Designing an antibody Fv against a Bacteroidales anti-sigma factor antagonist

Target sequence: MTMVIKLQEKEGIKIARLAELSRFTLSITEEIKNELKPLLSIPKTKLILDLEDITFIDSSGIGCIISLVKTAKSNDSTFKICCLNKDVATVFDLLHLQMILDIYPDVEAGIQSFRE

Starting Fv: VH: QVQLQQSGPRLVRPSQTLSLTCAISGDSVSSTRNDWNWIRQSPSRGLEWLGYTYYRSSWNNDYAVSVKSRITVNPDTSRNQFTLQLNSVTPEDTALYYCAREDRTYGFDYWGQGTLVTVSS VL: QSALTQPASVSGSPGQSITISCTGTSSAKLLINYVSWYQQHPDKAPKVLLYYVKYRASGVSSRFSGSKSGNTASLTISGLQAEDQADYHCSSVTLDGLNVFGGGTKLTVL

Folding the sequences together gives this model.
């Protein structure tokens, strides 16, 4: 089990935080996929990826996120993201990722979105 | 509780440098979560964001296009404060100046008391 | 001249609802969900009401709500009260990470 992912559960929702890392790049994408794809492969899984500590993301990190979205959709699971800083939000906006991702300002807003 | 206390001169002559200080209590200027901003307000221009300093692995700045040739915002970690320097002022720089903390999620959540600066000969 | 356009003034009677708009201009590219709203009473610093379009800051009444459609964000105040008379400012962030404010809206409670 990798030290890069801190996993919690609240109200039946899994919250995965990329803690103690500032860069979401190729060096960590395999570990993230190996931990999170099995969770999303279980039907009806609700997962929030918390990017609070991430200040930089590249094409490998984005590819990882897109792969998680596809895994969730293929298994009737829900994958949401929260806590983007301005630099990461700019990358997401430039690539129009908000059209395929459910993005929230903090963990509580993400949790609330499952209640609606 | 976070508080921002402003200090600095209220009258500055044209062509001189406007300098203001914002002292922080209840938080650190080197916090990686918050950005430290200067904003001014005048009847003709409303609220005008000027620039900020912030720490992300190193110290960084961004400045509004309208003032970027004349402005510097500097942290002072030893005194837990940050400063505004605006060079070559004109009467059009007369305004009420605020410092403000910007939380990445909650916006400008703490503001200084404001300093009315008049630029006049 | 601002990257965000607000009406200069709005008015309403106690108990009514009013809406203040904040529209991005075509000359500025803004982060789509980074919209905040501030209330400012005379001689006081602004106070954050809403962030991220619609989420209320701590202690803010549920009478304040926010929404966004296309390039326009809206602040709605329901059940208008005399103490709501104030200036209201929207803000956002450019794609280069720069903060911007709208021109401000003076709300008069009749």
């Amino acid at each position: 089990m990798t030290m890069v992912i801190k996993l919690q559960e609240k109200e039946g929702i899994k919250i995965a935080r990329l803690a103690e890392l500032s860069r979401f790049t190729l060096s960590i994408t395999e570990e993230i996929k190996n931990e999170l794809k099995p969770l999303l492969s279980i039907p009806k899984t609700k997962l929030i990826l918390d990017l609070e500590d991430i200040t930089f993301i590249d094409s490998s990190g984005i590819g990882c996120i897109i792969s998680l979205v596809k895994t969730a959709k293929s298994n009737d699971s829900t994958f949401k993201i929260c806590c983007l800083n301005k630099d990461v939000a700019t990358v997401f906006d430039l690539l129009h990722l908000q059209m395929i991702l459910d993005i929230y300002p903090d963990v509580e807003a993400g949790i609330q979105s499952f209640r609606e | 509780q976070v508080q921002l206390q402003q200090s600095g001169p209220r009258l500055v002559r044209p062509s001189q440098t406007l300098s203001l200080t914002c002292a922080i209590s209840g938080d650190s200027v080197s916090s990686t979560r918050n950005d430290w901003n200067w904003i001014r307000q005048s009847p003709s221009r409303g609220l005008e964001w000027l620039g900020y300093t912030y720490y992300r692995s190193s110290w960084n700045n961004d400045y509004a296009v309208s003032v970027k040739s004349r402005i510097t915002v500097n942290p002072d970690t030893s005194r837990n404060q940050f400063t505004l320097q605006l060079n070559s002022v004109t009467p059009e720089d007369t305004a009420l100046y605020y410092c403000a903390r910007e939380d990445r999620t909650y916006g400008f959540d703490y503001w200084g008391q404001g300093t009315l600066v008049t630029v006049s000969s | 001249q601002s990257a965000l356009t607000q009406p200069a003034s709005v008015s309403g009677s106690p108990g009514q609802s009013i809406t203040i708009s904040c529209t991005g201009t075509s000359s500025a590219k803004l982060l789509i969900n980074y919209v905040s709203w501030y209330q400012q009473h005379p001689d006081k610093a602004p106070k954050v009401l809403l962030y991220y379009v619609k989420y209320r800051a701590s202690g803010v009444s549920s009478r304040f709500s926010g929404s966004k459609s296309g390039n326009t964000a809206s602040l709605t105040i329901s059940g208008l009260q005399a103490e709501d008379q104030a200036d209201y400012h929207c803000s956002s962030v450019t794609l280069d990470g720069l903060n911007v404010f709208g021109g401000g809206t003076k709300l008069t409670v009749l």

The site on this anti-sigma factor antagonist includes a helical face (K86, A89, T90, D93, L94, Q98), an acidic loop (E52, D53) and a patch around Y104, P105 and D106. Antibody residues are always marked heavy or light, and unmarked residues belong to the target. Numbering is sequential along each chain. All structures and binding outcomes here come from computed predictions, not measurements.

What does light I32->H / light Y34->H do in CDR-L1?

Prediction: The mutant is a far poorer predicted binder than the start. Originally light I32 rests against Q98, while light Y34 meets A89 and hydrogen-bonds to the L84 backbone. Neither histidine can be placed reliably, so the cause is unclear.

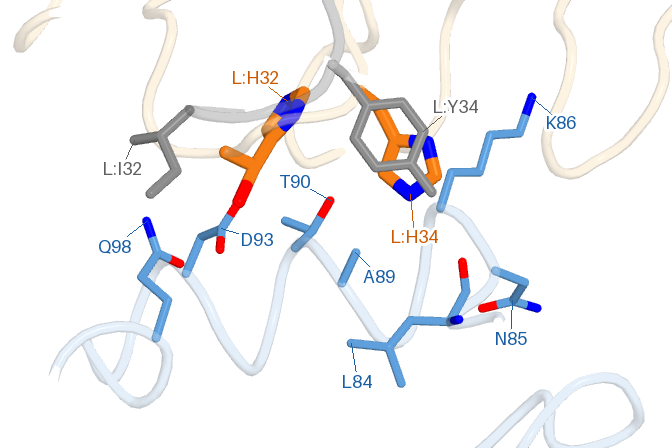
Light I32->H / light Y34->H near L84, A89 and Q98, with old side chains gray, new ones orange and target residues blue. Dashes in these pictures mark polar contacts in a single prediction; the text goes by what most predictions agree on, which may be fewer bonds.

How does heavy T105->Y / light L31->S / light G97->D fare?

Prediction: It comes out far behind the start. Heavy T105 lies on P105, light L31 covers A89, T90 and D93, and light G97 grazes K86. The mutant's arrangement is uncertain, but serine may lose helix packing and tyrosine may crowd the proline.

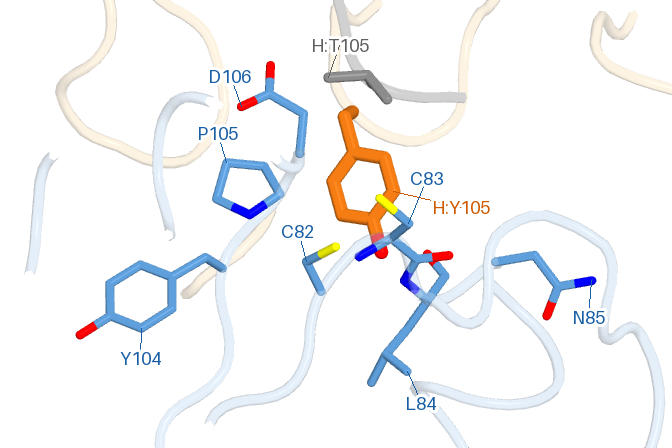
Heavy T105->Y, overlaid on the earlier pose, near Y104, P105 and D106.

What follows from heavy R104->N / light N33->L?

Prediction: A much poorer predicted binder results, with no dependable pose. Heavy R104 in CDR-H3 lies against E52 and hydrogen-bonds to its backbone, which the shorter asparagine may not reach. Light N33 has no stable target contact to lose.

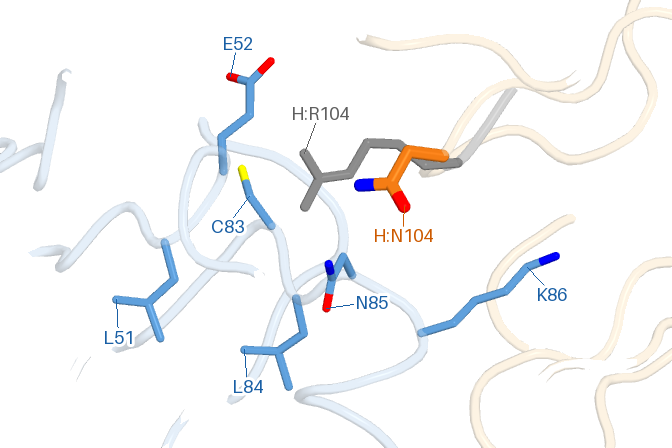
Heavy R104->N beside E52, N85 and K86.

Where does heavy R33->K / light L95->K land?

Prediction: It comes out behind the start. Heavy R33 forms a salt bridge with E52, and light L95 sits against T90, D93 and L94. The new contacts are unresolved, though lysine keeps the arginine's charge while perhaps substituting poorly for the nonpolar leucine.

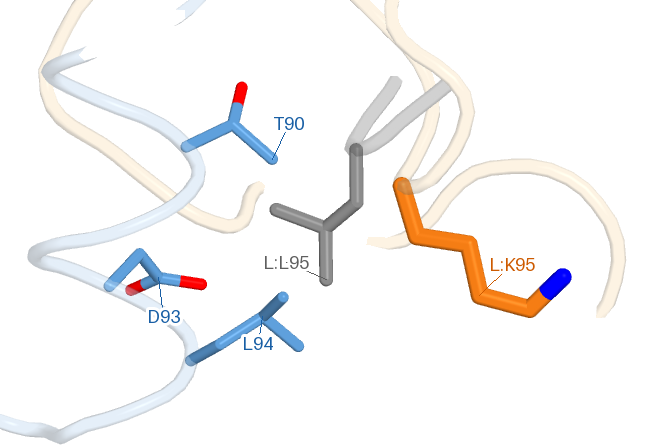
Light L95->K beside T90, D93 and L94.

What about heavy R33->K / heavy T105->E / light L95->S?

Prediction: This mutant falls far behind and cannot be positioned with confidence. Besides altering the partner of E52, it trades leucine's helix packing for a small serine. Glutamate in place of the threonine on P105 might also be repelled by D106.

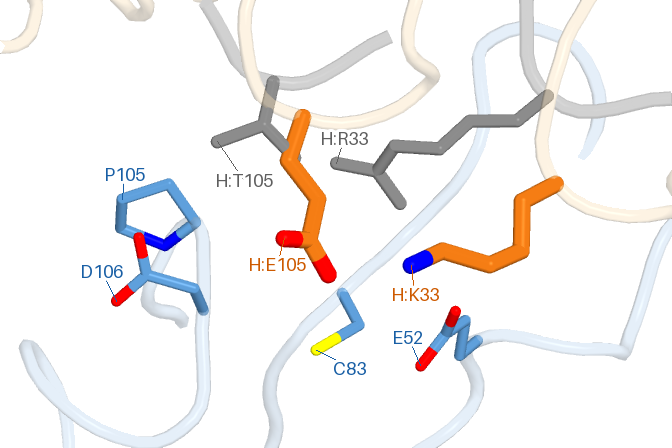
Heavy R33->K / heavy T105->E with E52, P105 and D106.

How does heavy D35->L / light Y55->V compare?

Prediction: It is a far poorer predicted binder. Heavy D35 is at the edge of contact with K86, and light Y55 spans P105 and A109. With the new geometry uncertain, losing a negative charge near the lysine and losing a broad ring are both plausible causes.

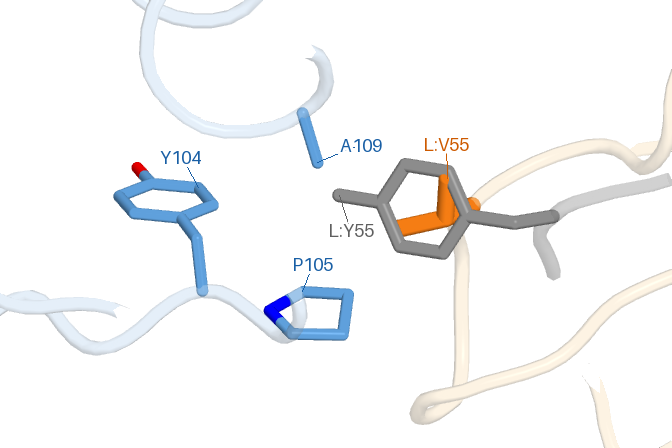
Light Y55->V near Y104, P105 and A109.

What happens with light I32->Q / light Y52->G?

Prediction: The pair comes out well behind, without a trustworthy pose. Light I32 contacts Q98, and light Y52 in CDR-L2 leans on Y104 and P105. Glycine has no side chain to replace that ring, which probably leaves a gap.

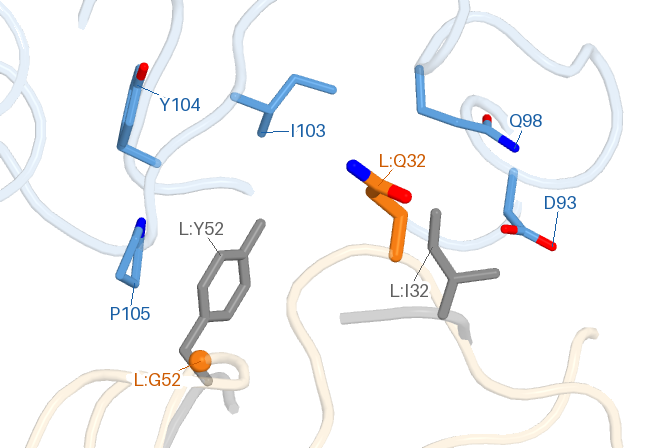
Light I32->Q / light Y52->G with Q98, Y104 and P105.

And light Y51->Q / light V93->W?

Prediction: This is also a much poorer predicted binder. Light Y51, a framework residue, touches P105, and light V93 in CDR-L3 touches K86. Their replacements have no settled placement, but glutamine may cover the proline less well, and tryptophan may be too bulky.

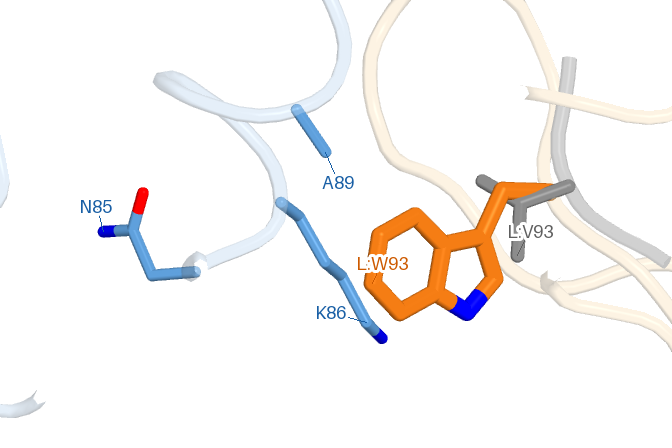
Light V93->W beside N85, K86 and A89.

What is the effect of light Y51->R / light Y55->V?

Prediction: It puts the design far behind. Both tyrosines flank P105, and aromatic faces generally pair well with proline rings. Removing them probably weakens that enclosure, although no reliable structure confirms it.

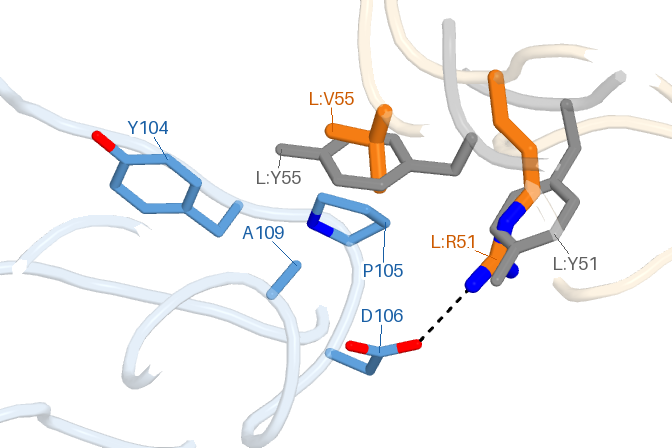
Light Y51->R / light Y55->V around P105, D106 and A109.

How does light L31->V / light Y52->E perform?

Prediction: The mutant is a far poorer predicted binder, and its contacts are uncertain. Valine may not match leucine's reach across A89, T90 and D93, while glutamate puts a charge where a ring meets Y104 and P105.

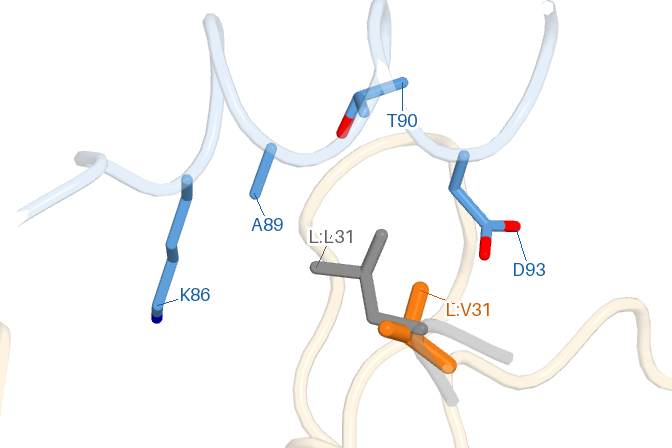
Light L31->V, overlaid on the earlier pose, near A89, T90 and D93.

What comes of light V93->Q / light L95->K?

Prediction: It ends up far behind the start. Both nonpolar CDR-L3 contacts, with K86 and with T90, D93 and L94, pass to polar side chains. No clear pose emerges, but this helix may prefer hydrophobic packing here despite its charges.

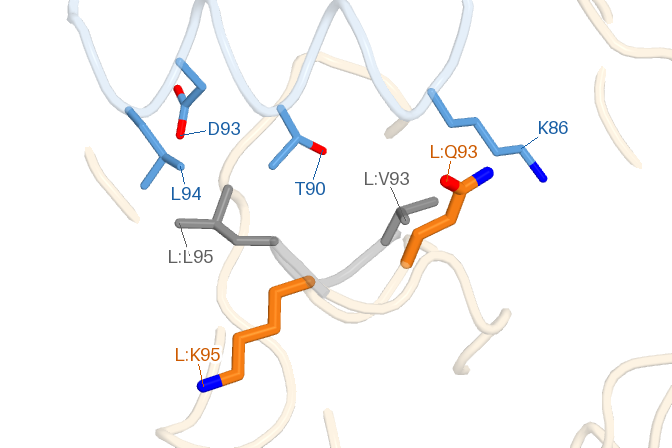
Light V93->Q / light L95->K along K86, T90, D93 and L94.

Where does light I32->H / light V35->F land?

Prediction: It comes out far ahead and becomes the best design so far. Light H32 keeps the packing against Q98 and adds a hydrogen bond from its backbone to D93. Light F35, like the valine before it, makes no lasting target contact, but may reshape CDR-L1. Neither mutation can be credited alone. The gain comes even though light L31 leaves A89, light Y52 leaves Y104, and light L95 loses its backbone hydrogen bond to T90.

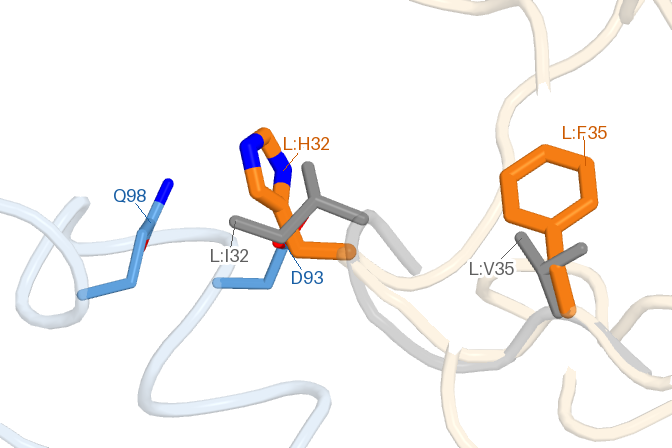
Light I32->H / light V35->F with D93 and Q98.

On that background, what does heavy Y52->F / light Y52->R do?

Prediction: It makes a much poorer predicted binder than the best design so far. Heavy Y52 only brushes K86, whereas light Y52 rests on P105. Losing the latter ring seems the likelier cause, though the mutant's pose is unresolved.

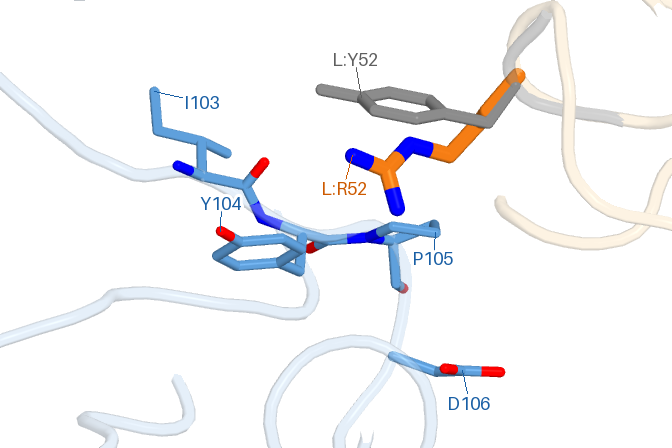
Light Y52->R, overlaid on the earlier pose, near Y104, P105 and D106.

How does heavy R56->T / light G97->W fare?

Prediction: It comes out about level and is not kept. Heavy position 56 has no consistent contact either way. Light W97 goes beyond glycine's glancing touch, lying against K86 and hydrogen-bonding to its backbone and to T90. Light L31 and light H32 gain packing on D93, but heavy R104 leaves E52, and the K86 salt bridge shifts from heavy E102 to heavy D35. Gains and losses may cancel.

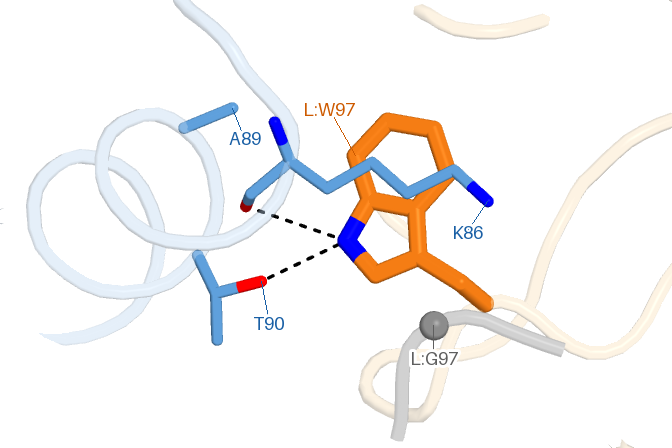
Light G97->W beside K86, A89 and T90.

What about heavy R104->Q / heavy Y106->R / light N33->K?

Prediction: This is a better predicted binder, and all three mutations are carried forward. Heavy Q104 gives up E52, stays against N85, and now meets K86 and hydrogen-bonds to its backbone. Heavy R106 replaces a hydrogen bond to D106 with a salt bridge, a charge match that may help. Light position 33 still has no steady partner. Elsewhere, heavy D35 pairs with K86, heavy R33 gains packing against E52, and heavy R56 reaches T55.

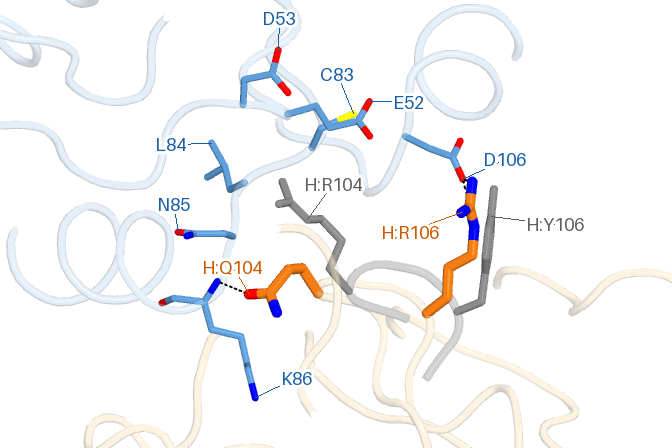
Heavy R104->Q / heavy Y106->R with E52, N85, K86 and D106.

What does light Y34->H / light D96->G do from there?

Prediction: The mutant comes out ahead and becomes the best design so far. Light H34 loses tyrosine's hydrogen bond to the L84 backbone and only skims K86 and A89. Light position 96 has no stable contact before or after, so the contacts do not explain the gain. Light H32 and light H34 together fall far behind on the starting background, which suggests that the surrounding residues matter.

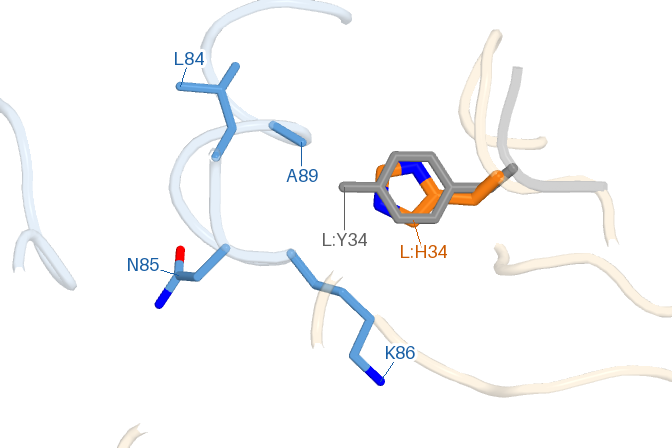
Light Y34->H near L84, N85, K86 and A89.

The best design overall, a far better predicted binder than the start, is: VH: QVQLQQSGPRLVRPSQTLSLTCAISGDSVSSTRNDWNWIRQSPSRGLEWLGYTYYRSSWNNDYAVSVKSRITVNPDTSRNQFTLQLNSVTPEDTALYYCAREDQTRGFDYWGQGTLVTVSS VL: QSALTQPASVSGSPGQSITISCTGTSSAKLLHKHFSWYQQHPDKAPKVLLYYVKYRASGVSSRFSGSKSGNTASLTISGLQAEDQADYHCSSVTLGGLNVFGGGTKLTVL

It carries heavy R104->Q / heavy Y106->R / light I32->H / light N33->K / light Y34->H / light V35->F / light D96->G, and its interface is modelled with confidence.

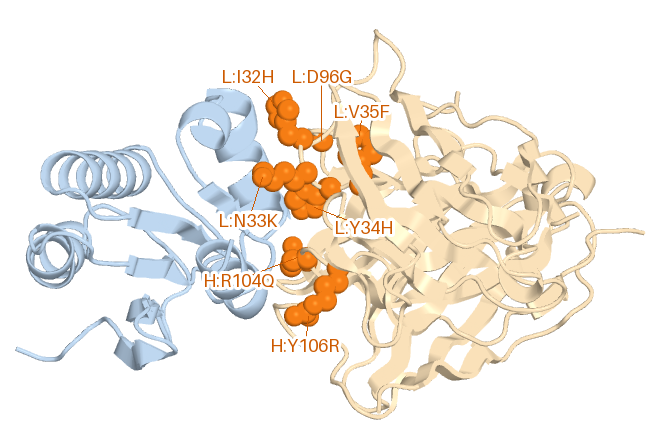
The whole final complex, with the target pale blue, the binder pale orange and side chains that differ from the start as orange spheres.

The predictions favor a heavy chain that matches the target's charges: heavy R33 at E52 and D53 (despite the like charge of nearby R17), heavy D35 and heavy E102 at K86, and heavy R106 at D106. Neutral, polar heavy Q104 and heavy T105 hydrogen-bond to the target backbone. From the light chain they favor aromatic rings around P105 (light Y51, light Y52, light Y55), aliphatic side chains on the helix (light L31, light V93, light L95), and light H32 hydrogen-bonding to D93 and Q98, accompanied by light F35.

They disfavor mutants that strip those rings, shorten light L31, make the aliphatic contacts polar, or put bulky residues at light V93 or heavy T105. Because every mutant combines mutations, each of these single-position preferences is an inference.